An asparagine on a helix of the target, an ArsR family transcriptional regulator from Gammaproteobacteria, meets both chains of the antibody Fv examined here. Around it lie a patch of small side chains and several lysines and arginines.

Target sequence: MFALKGVLRADTQEKILIYLLTRESGYGSEIAAFYSVAVNPVQKQLARLESDGVVVSHLVGKVRVFQLNPRYPFLEPLKLLLKAALNAYPPALSQALLIKRTRPRQAGKPLVAARTTEE

Starting Fv: VH: QVQLVQSGAEVKKPGSSVKVSCKASGGTLSYDMVHWVRQAPGQGLEWMGIIIFFSGNAYYNQRFKGRVTITADESTSTAYMELSSLRSEDTAVYYCARQDGSEDSYKGMDVWGQGTLVTVSS VL: DIVMTQTPLSLSVTPGQPASISCRSSQSLDEDFLDIFLHWYLQKPGQSPQLLIYEDSNRFSGVPDRFSGSGSGTDFTLKISRVEAEDVGVYYCMQNLQILLTFGQGTKLEIK

Modelled complex:
Amino acid sequence: MFALKGVLRADTQEKILIYLLTRESGYGSEIAAFYSVAVNPVQKQLARLESDGVVVSHLVGKVRVFQLNPRYPFLEPLKLLLKAALNAYPPALSQALLIKRTRPRQAGKPLVAARTTEE
Amino acid sequence: QVQLVQSGAEVKKPGSSVKVSCKASGGTLSYDMVHWVRQAPGQGLEWMGIIIFFSGNAYYNQRFKGRVTITADESTSTAYMELSSLRSEDTAVYYCARQDGSEDSYKGMDVWGQGTLVTVSS
Amino acid sequence: DIVMTQTPLSLSVTPGQPASISCRSSQSLDEDFLDIFLHWYLQKPGQSPQLLIYEDSNRFSGVPDRFSGSGSGTDFTLKISRVEAEDVGVYYCMQNLQILLTFGQGTKLEIK
Repeated sequence: MFALKGVLRADTQEKILIYLLTRESGYGSEIAAFYSVAVNPVQKQLARLESDGVVVSHLVGKVRVFQLNPRYPFLEPLKLLLKAALNAYPPALSQALLIKRTRPRQAGKPLVAARTTEE
Repeated sequence: QVQLVQSGAEVKKPGSSVKVSCKASGGTLSYDMVHWVRQAPGQGLEWMGIIIFFSGNAYYNQRFKGRVTITADESTSTAYMELSSLRSEDTAVYYCARQDGSEDSYKGMDVWGQGTLVTVSS
Repeated sequence: DIVMTQTPLSLSVTPGQPASISCRSSQSLDEDFLDIFLHWYLQKPGQSPQLLIYEDSNRFSGVPDRFSGSGSGTDFTLKISRVEAEDVGVYYCMQNLQILLTFGQGTKLEIK
């Protein structure tokens, strides 16, 4: 599924970077929810990527929102690498990443019990 | 200081359903996650599932095979867990627990409700 | 699924003496991240569980410094340097490396 194993330390780094490339910004639980993975590994990798200057963040209300660092010296080569990886993904995943969805403020309805079967 | 207050104890018959509420006071859950964990009498803790308030996405322990539905009402800062097709082995205390959805998420389940006893008996 | 195994399941300690609780996971909890996705909870008699230690070794707010956690890979230990009467209860380890969270069986701590 993911294409950068062996170059990136963990699948979680690729997931984060691809999400931020395609959806522009995100915060820990939002990114974790997209991939149906635990939030703790995602949050720790976001913190490390920021410490290393690959991403930047700012507070929006209570949450810290991350994006790719526009001043990262290798940003354009990184984007090219990430785009190549994205093109190698199964079409369903690529489409889900590229479809930007506005999240309405909502009453917290479950997507469905069958949500446990999908991504 | 977010506090979680759960609905009261319930006695149910086998085959019925129960819906437990978990309301935040002293704060909001809009950017948080709520877990549900149960504990049968004399037994350990068993994770049932999680809901992420901002998306409404819920994820479940497959052990419950679709009998659990977890929902949230952001306007009232209340999470709900519904367990259907009740069996006697579902007799347990059901807890809700909050996890921060952003930079404090690494602390995990850091605020717990008081627990709700659900007794399933004929 | 990551299986969490605690030993001992019950522990009786004289006040003022040390206590040690072991937790073993079926998979490594610190691979590739340098962080440890292992946490400890305490459930005092008649109470809800409460967070004690997060990420192996970090004490949660208000937790006395007589509590310490350590370990790596699949083997983790919670230590209490001097057990006090208020420490009675059941101790659980828990992992959140995977979305399916799992707890150890619990270790009941009692005072002799």

That residue, Asn40, initially forms hydrogen bonds with VH Gln99, VL Asn96 and the backbone of VH Tyr106. Binder residues carry the prefix VH or VL, and unprefixed residues belong to the target. Numbering is sequential along each chain and follows no antibody scheme. All structures and changes in binding are computed, and none has been checked by experiment. Each candidate is built on and compared with the parent sequence, the best design up to that point.

The first candidate combines VH Tyr59Gln in CDR-H2 with VH Tyr106Asn in CDR-H3. VH Tyr59 rests against Ser36 and hydrogen-bonds to the Ala33 backbone, while VH Tyr106 makes its backbone bond to Asn40. This variant's engagement with the target likely fades, and neither swap is kept. The complex cannot be modelled reliably, so its contacts offer no explanation and neither swap can be singled out.

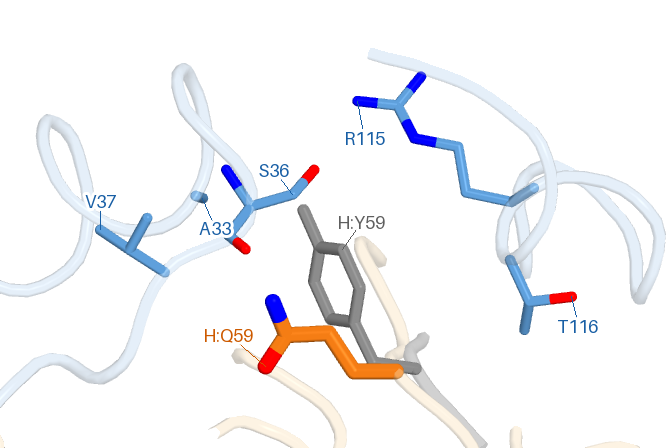
VH Tyr59Gln is overlaid on the parent pose near Ala33, Ser36 and Val37, with the old side chain gray, the new one orange and target residues blue. Each close-up shows one of several predicted models, with close polar atoms joined by dashes; the description keeps to bonds found in a majority of the models.

VH Ile52Phe replaces a CDR-H2 isoleucine that touches Ala33. Judged against the parent sequence, it confers greatly improved predicted binding and is carried forward. The ring covers Ala32, Ala33 and Val39, whose small nonpolar side chains plausibly suit a broad aromatic face. The pose also shifts: VH Tyr31 reaches Tyr27, VH Asn57 takes over the Ala33 backbone bond from VH Tyr59, and VH Gly101 loses its bond to the Ser29 backbone.

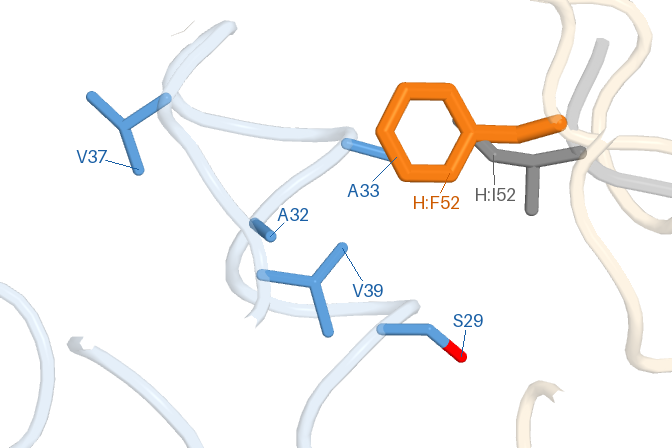
VH Ile52Phe is shown with Ser29, Ala32, Ala33 and Val39.

VL Ile36Gly removes a CDR-L1 side chain that lies against Lys44. The predicted verdict for this entry is a roughly equivalent binder, and the parent sequence stands. Glycine only grazes Lys44, but the VL Asp35 backbone gains a hydrogen bond to it. Such rearrangement within the loop may offset the lost packing.

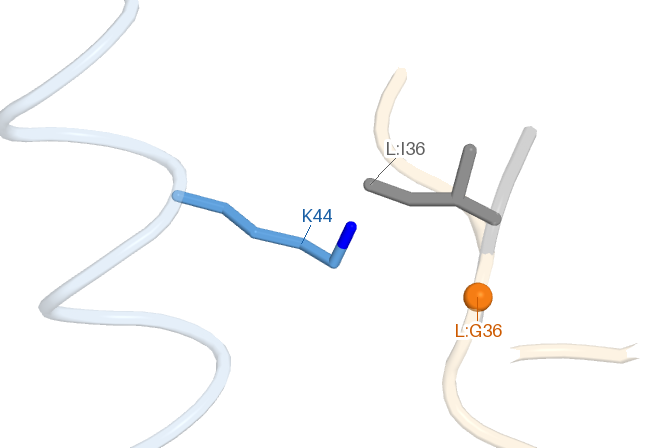
VL Ile36Gly is shown beside Lys44.

VH Ser105Glu alters a CDR-H3 serine that hydrogen-bonds to Gln43 in the parent sequence. Engagement with the target likely weakens, so the serine stays. The glutamate finds no stable partner, and the salt bridges from VH Asp32 and VH Asp100 to Lys62 disappear. A longer, charged side chain may fit poorly here and unsettle its neighbours.

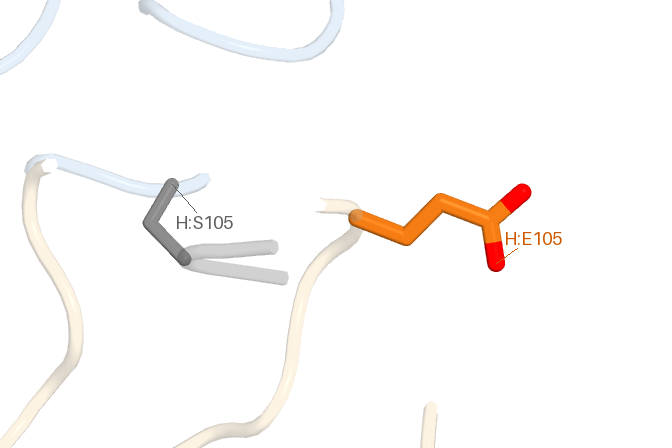
VH Ser105Glu is shown with the parent overlaid on the new pose and no target residue near enough to draw.

The next candidate pairs VH Phe54Met with VH Ser102Gly. The CDR-H2 phenylalanine contacts Tyr27, Ser29, Glu30 and Ala33, while the CDR-H3 serine touches Lys62 and bonds to Gln43 through its own backbone. Relative to the parent sequence, the pair is predicted to improve binding, and both swaps are adopted. The methionine merely brushes Tyr27, and the glycine scarcely reaches Gln43 and Lys62, but VH Phe52 gains contact with Ser29. Reduced bulk may let that ring settle better, although the contributions of the two swaps cannot be separated.

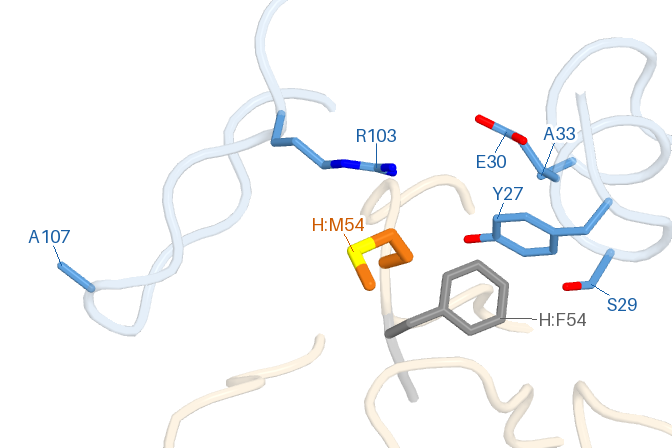
VH Phe54Met is shown with Tyr27, Ser29, Glu30 and Ala33.

VL Phe33Asn puts a small amide in place of a CDR-L1 ring that leans on Arg9. The computed verdict is a comparable binder, and the swap is not retained. The asparagine has no lasting contact, but in a shifted pose VL Asp35 meets Lys44 and forms a salt bridge with Arg48. This may balance the hydrogen bonds that VL Asp32 loses to Gln13 and Arg48.

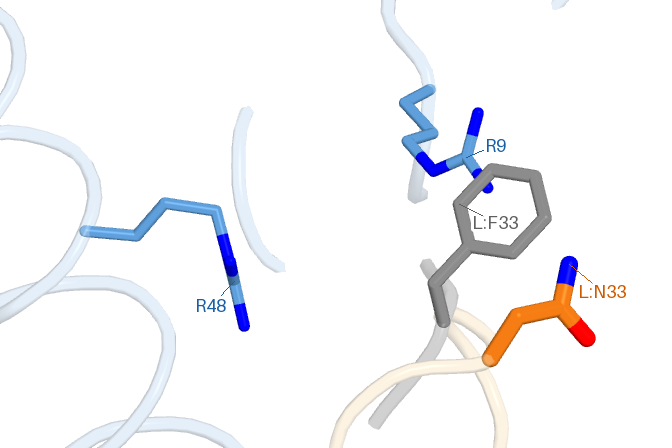
VL Phe33Asn is shown with Arg9 and Arg48.

VL Glu55Pro replaces the CDR-L2 glutamate that forms a salt bridge with Lys44. The variant's hold on the target likely loosens, and the glutamate is kept. Proline only skims Asn40, and VL Asn96 no longer packs against that residue. Loss of the charge pair is the simplest explanation, though proline could also distort the loop.

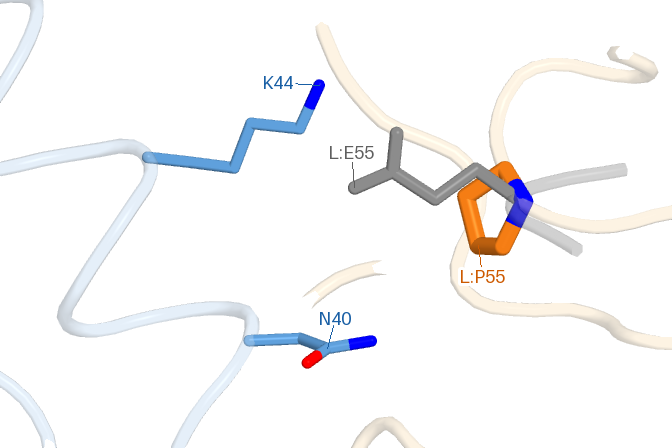
VL Glu55Pro is shown with Asn40 and Lys44.

VH Ser55Arg and VH Asn57Phe are made together in CDR-H2, where the serine hardly contacts Ala33 and the asparagine hydrogen-bonds to its backbone. Compared with the parent sequence, they confer essentially no change in predicted binding and are set aside. The arginine pairs with Glu30, and the new ring lies on Ala33 and Ser36. These gains may be cancelled by loss of the hydrogen bond and of the contact between VH Phe52 and Ala32.

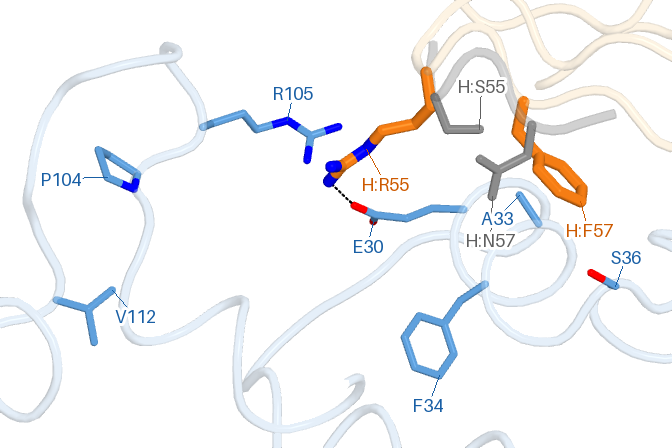
VH Ser55Arg and VH Asn57Phe are shown with Glu30, Ala33 and Ser36.

VH Gly56Phe adds a ring at a CDR-H2 position with no consistent target contact. This entry is predicted to be a similar binder, so the glycine remains. The ring reaches Arg115, and VH Met54 settles against Tyr27 and Ser29, but VH Phe52 leaves Ser29 and Val39. Packing appears to be redistributed with little net benefit.

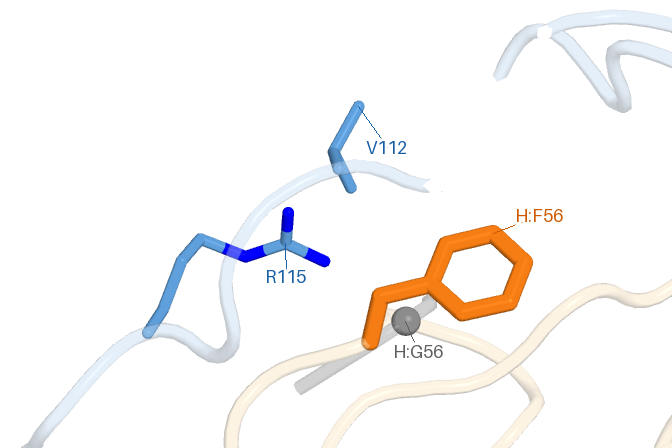
VH Gly56Phe is shown with Val112 and Arg115.

VH Met54Pro changes the CDR-H2 methionine that brushes Tyr27. Engagement with the target likely intensifies, and the proline joins the parent sequence. It touches Tyr27 just as lightly, and VH Tyr31 loses contact with Lys62, so the contacts do not explain the gain. Because proline restricts the backbone, it may hold the loop in a shape suited to binding.

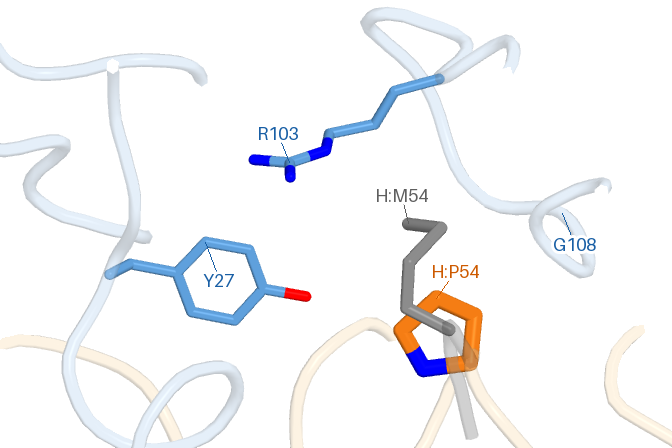
VH Met54Pro is shown with Tyr27, Arg103 and Gly108.

VL Ile36Gly recurs in this new background, where the isoleucine still lies against Lys44. Judged against the parent sequence, it leaves expected binding about the same and is not adopted. Glycine again makes only marginal contact. The backbone hydrogen bond to Arg48 passes from VL Asp32 to VL Phe33, suggesting that CDR-L1 has several comparable arrangements.

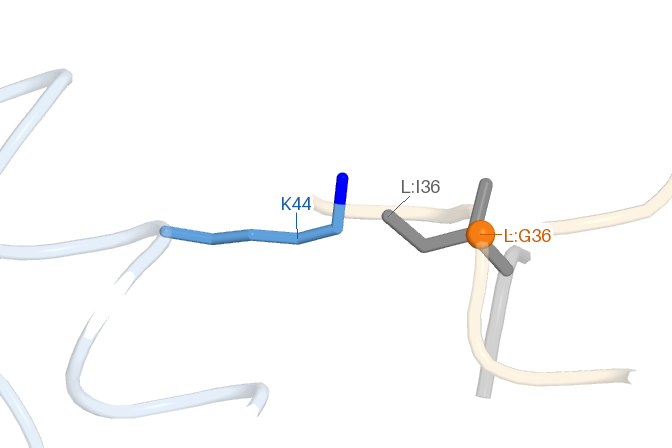
VL Ile36Gly is drawn next to Lys44.

Another candidate joins VH Ser105Gly to VL Ile99Leu. The serine packs against and hydrogen-bonds to Gln43, and the CDR-L3 isoleucine contacts Ser36 and Val37. The modelled verdict is a near-equivalent binder, and neither swap goes forward. The glycine grazes Asn40 and Gln43, while the leucine sits on Val37 and Ala38. A new bond from the VH Tyr106 backbone to Gln43 may stand in for the one made by serine.

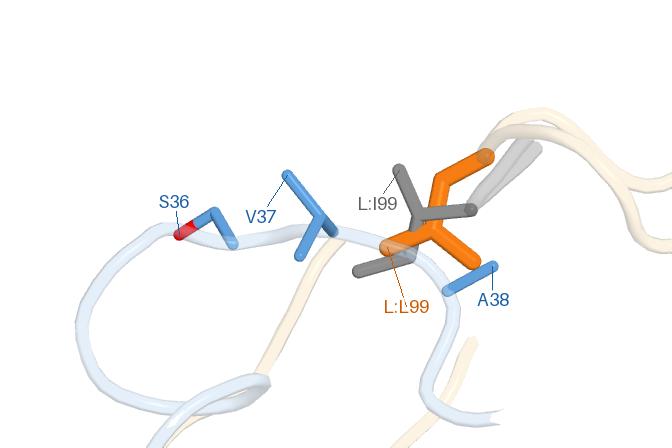
VL Ile99Leu is shown with Ser36, Val37 and Ala38.

VL Phe33His exchanges the ring resting on Arg9 for a smaller, more polar one. This variant's engagement likely remains steady, and the parent sequence is unchanged. Histidine holds no regular contact, and VL Asp32 loses hydrogen bonds to Gln45 and Arg48. As in the asparagine variant, VL Asp35 engages Lys44 and Arg48, which may compensate.

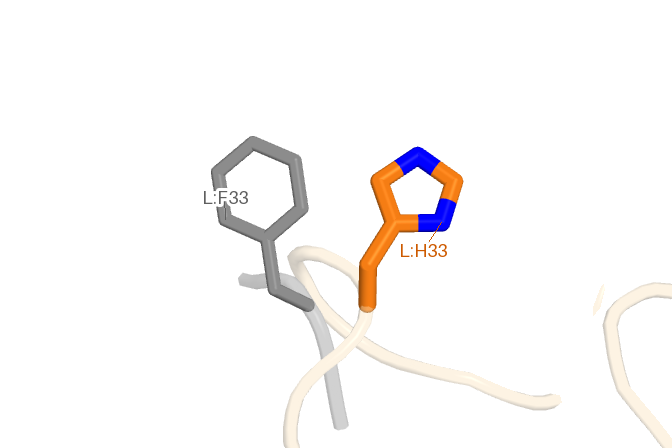
VL Phe33His is shown with the parent overlaid on the new pose and no target residue within drawing range.

VL Phe33Gly removes the side chain on Arg9 altogether. Against the parent sequence, it confers no appreciable change in predicted binding and is not kept. Glycine makes no persistent contact, and VL Leu34 and VL Ile36 leave Lys44, but VL Asp35 again meets Lys44 and Arg48. The three swaps at this position together suggest that the ring is dispensable.

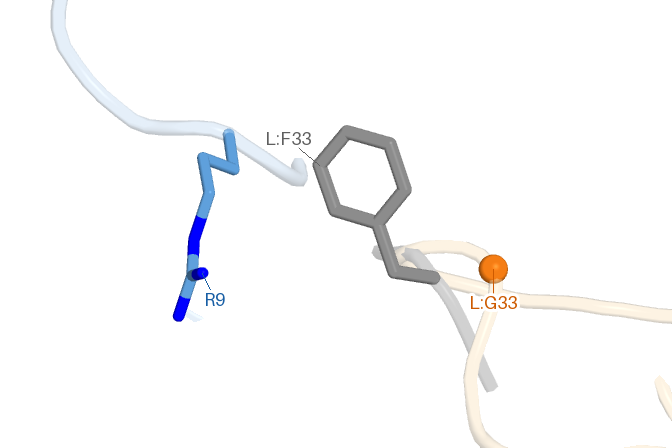
VL Phe33Gly is shown beside Arg9.

The best design overall carries VH Ile52Phe, VH Phe54Pro and VH Ser102Gly, and is predicted to bind far better than the starting Fv.

Final Fv: VH: QVQLVQSGAEVKKPGSSVKVSCKASGGTLSYDMVHWVRQAPGQGLEWMGIIFFPSGNAYYNQRFKGRVTITADESTSTAYMELSSLRSEDTAVYYCARQDGGEDSYKGMDVWGQGTLVTVSS VL: DIVMTQTPLSLSVTPGQPASISCRSSQSLDEDFLDIFLHWYLQKPGQSPQLLIYEDSNRFSGVPDRFSGSGSGTDFTLKISRVEAEDVGVYYCMQNLQILLTFGQGTKLEIK

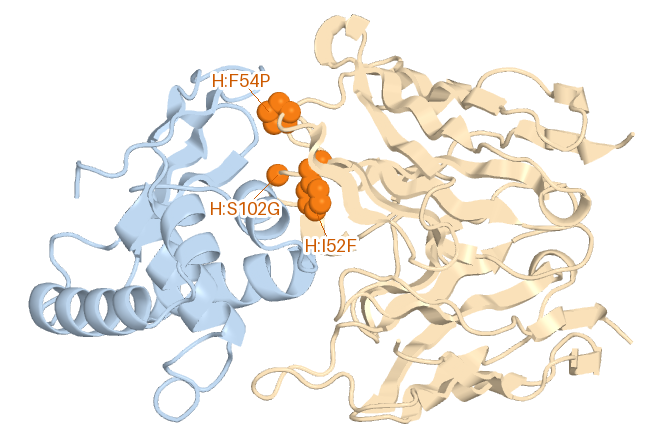
The final complex is shown with the target pale blue, the binder pale orange and the side chains that differ from the start as orange spheres.

Against this target, the predictions favor an aromatic ring at VH 52 spread over Ser29, Ala32, Ala33 and Val39, with a compact, rigid proline at VH 54. Glycine at VH 102 accompanies a gain but is never tested alone. In the confidently modelled final interface, VH Gln99, VL Asn96 and the VH Tyr106 backbone hydrogen-bond to Asn40, and VL Phe37 covers Asn40, Pro41 and Lys44. Acidic side chains meet the surrounding positive charges: VL Glu55 pairs with Lys44, VH Asp32 and VH Asp100 with Lys62, VH Glu103 with Arg64, and VL Asp32 with Arg9 and Arg48. Of these acids, only VL Glu55 is probed directly.

The predictions disfavor proline at VL 55, the joint replacement of VH Tyr59 and VH Tyr106 by amides, and glutamate at VH 105, where a small residue appears to fit best. VL 33 and VL 36 tolerate loss of their side chains, while extra bulk at VH 55 to VH 57 brings no predicted benefit and comes with reduced packing by VH Phe52.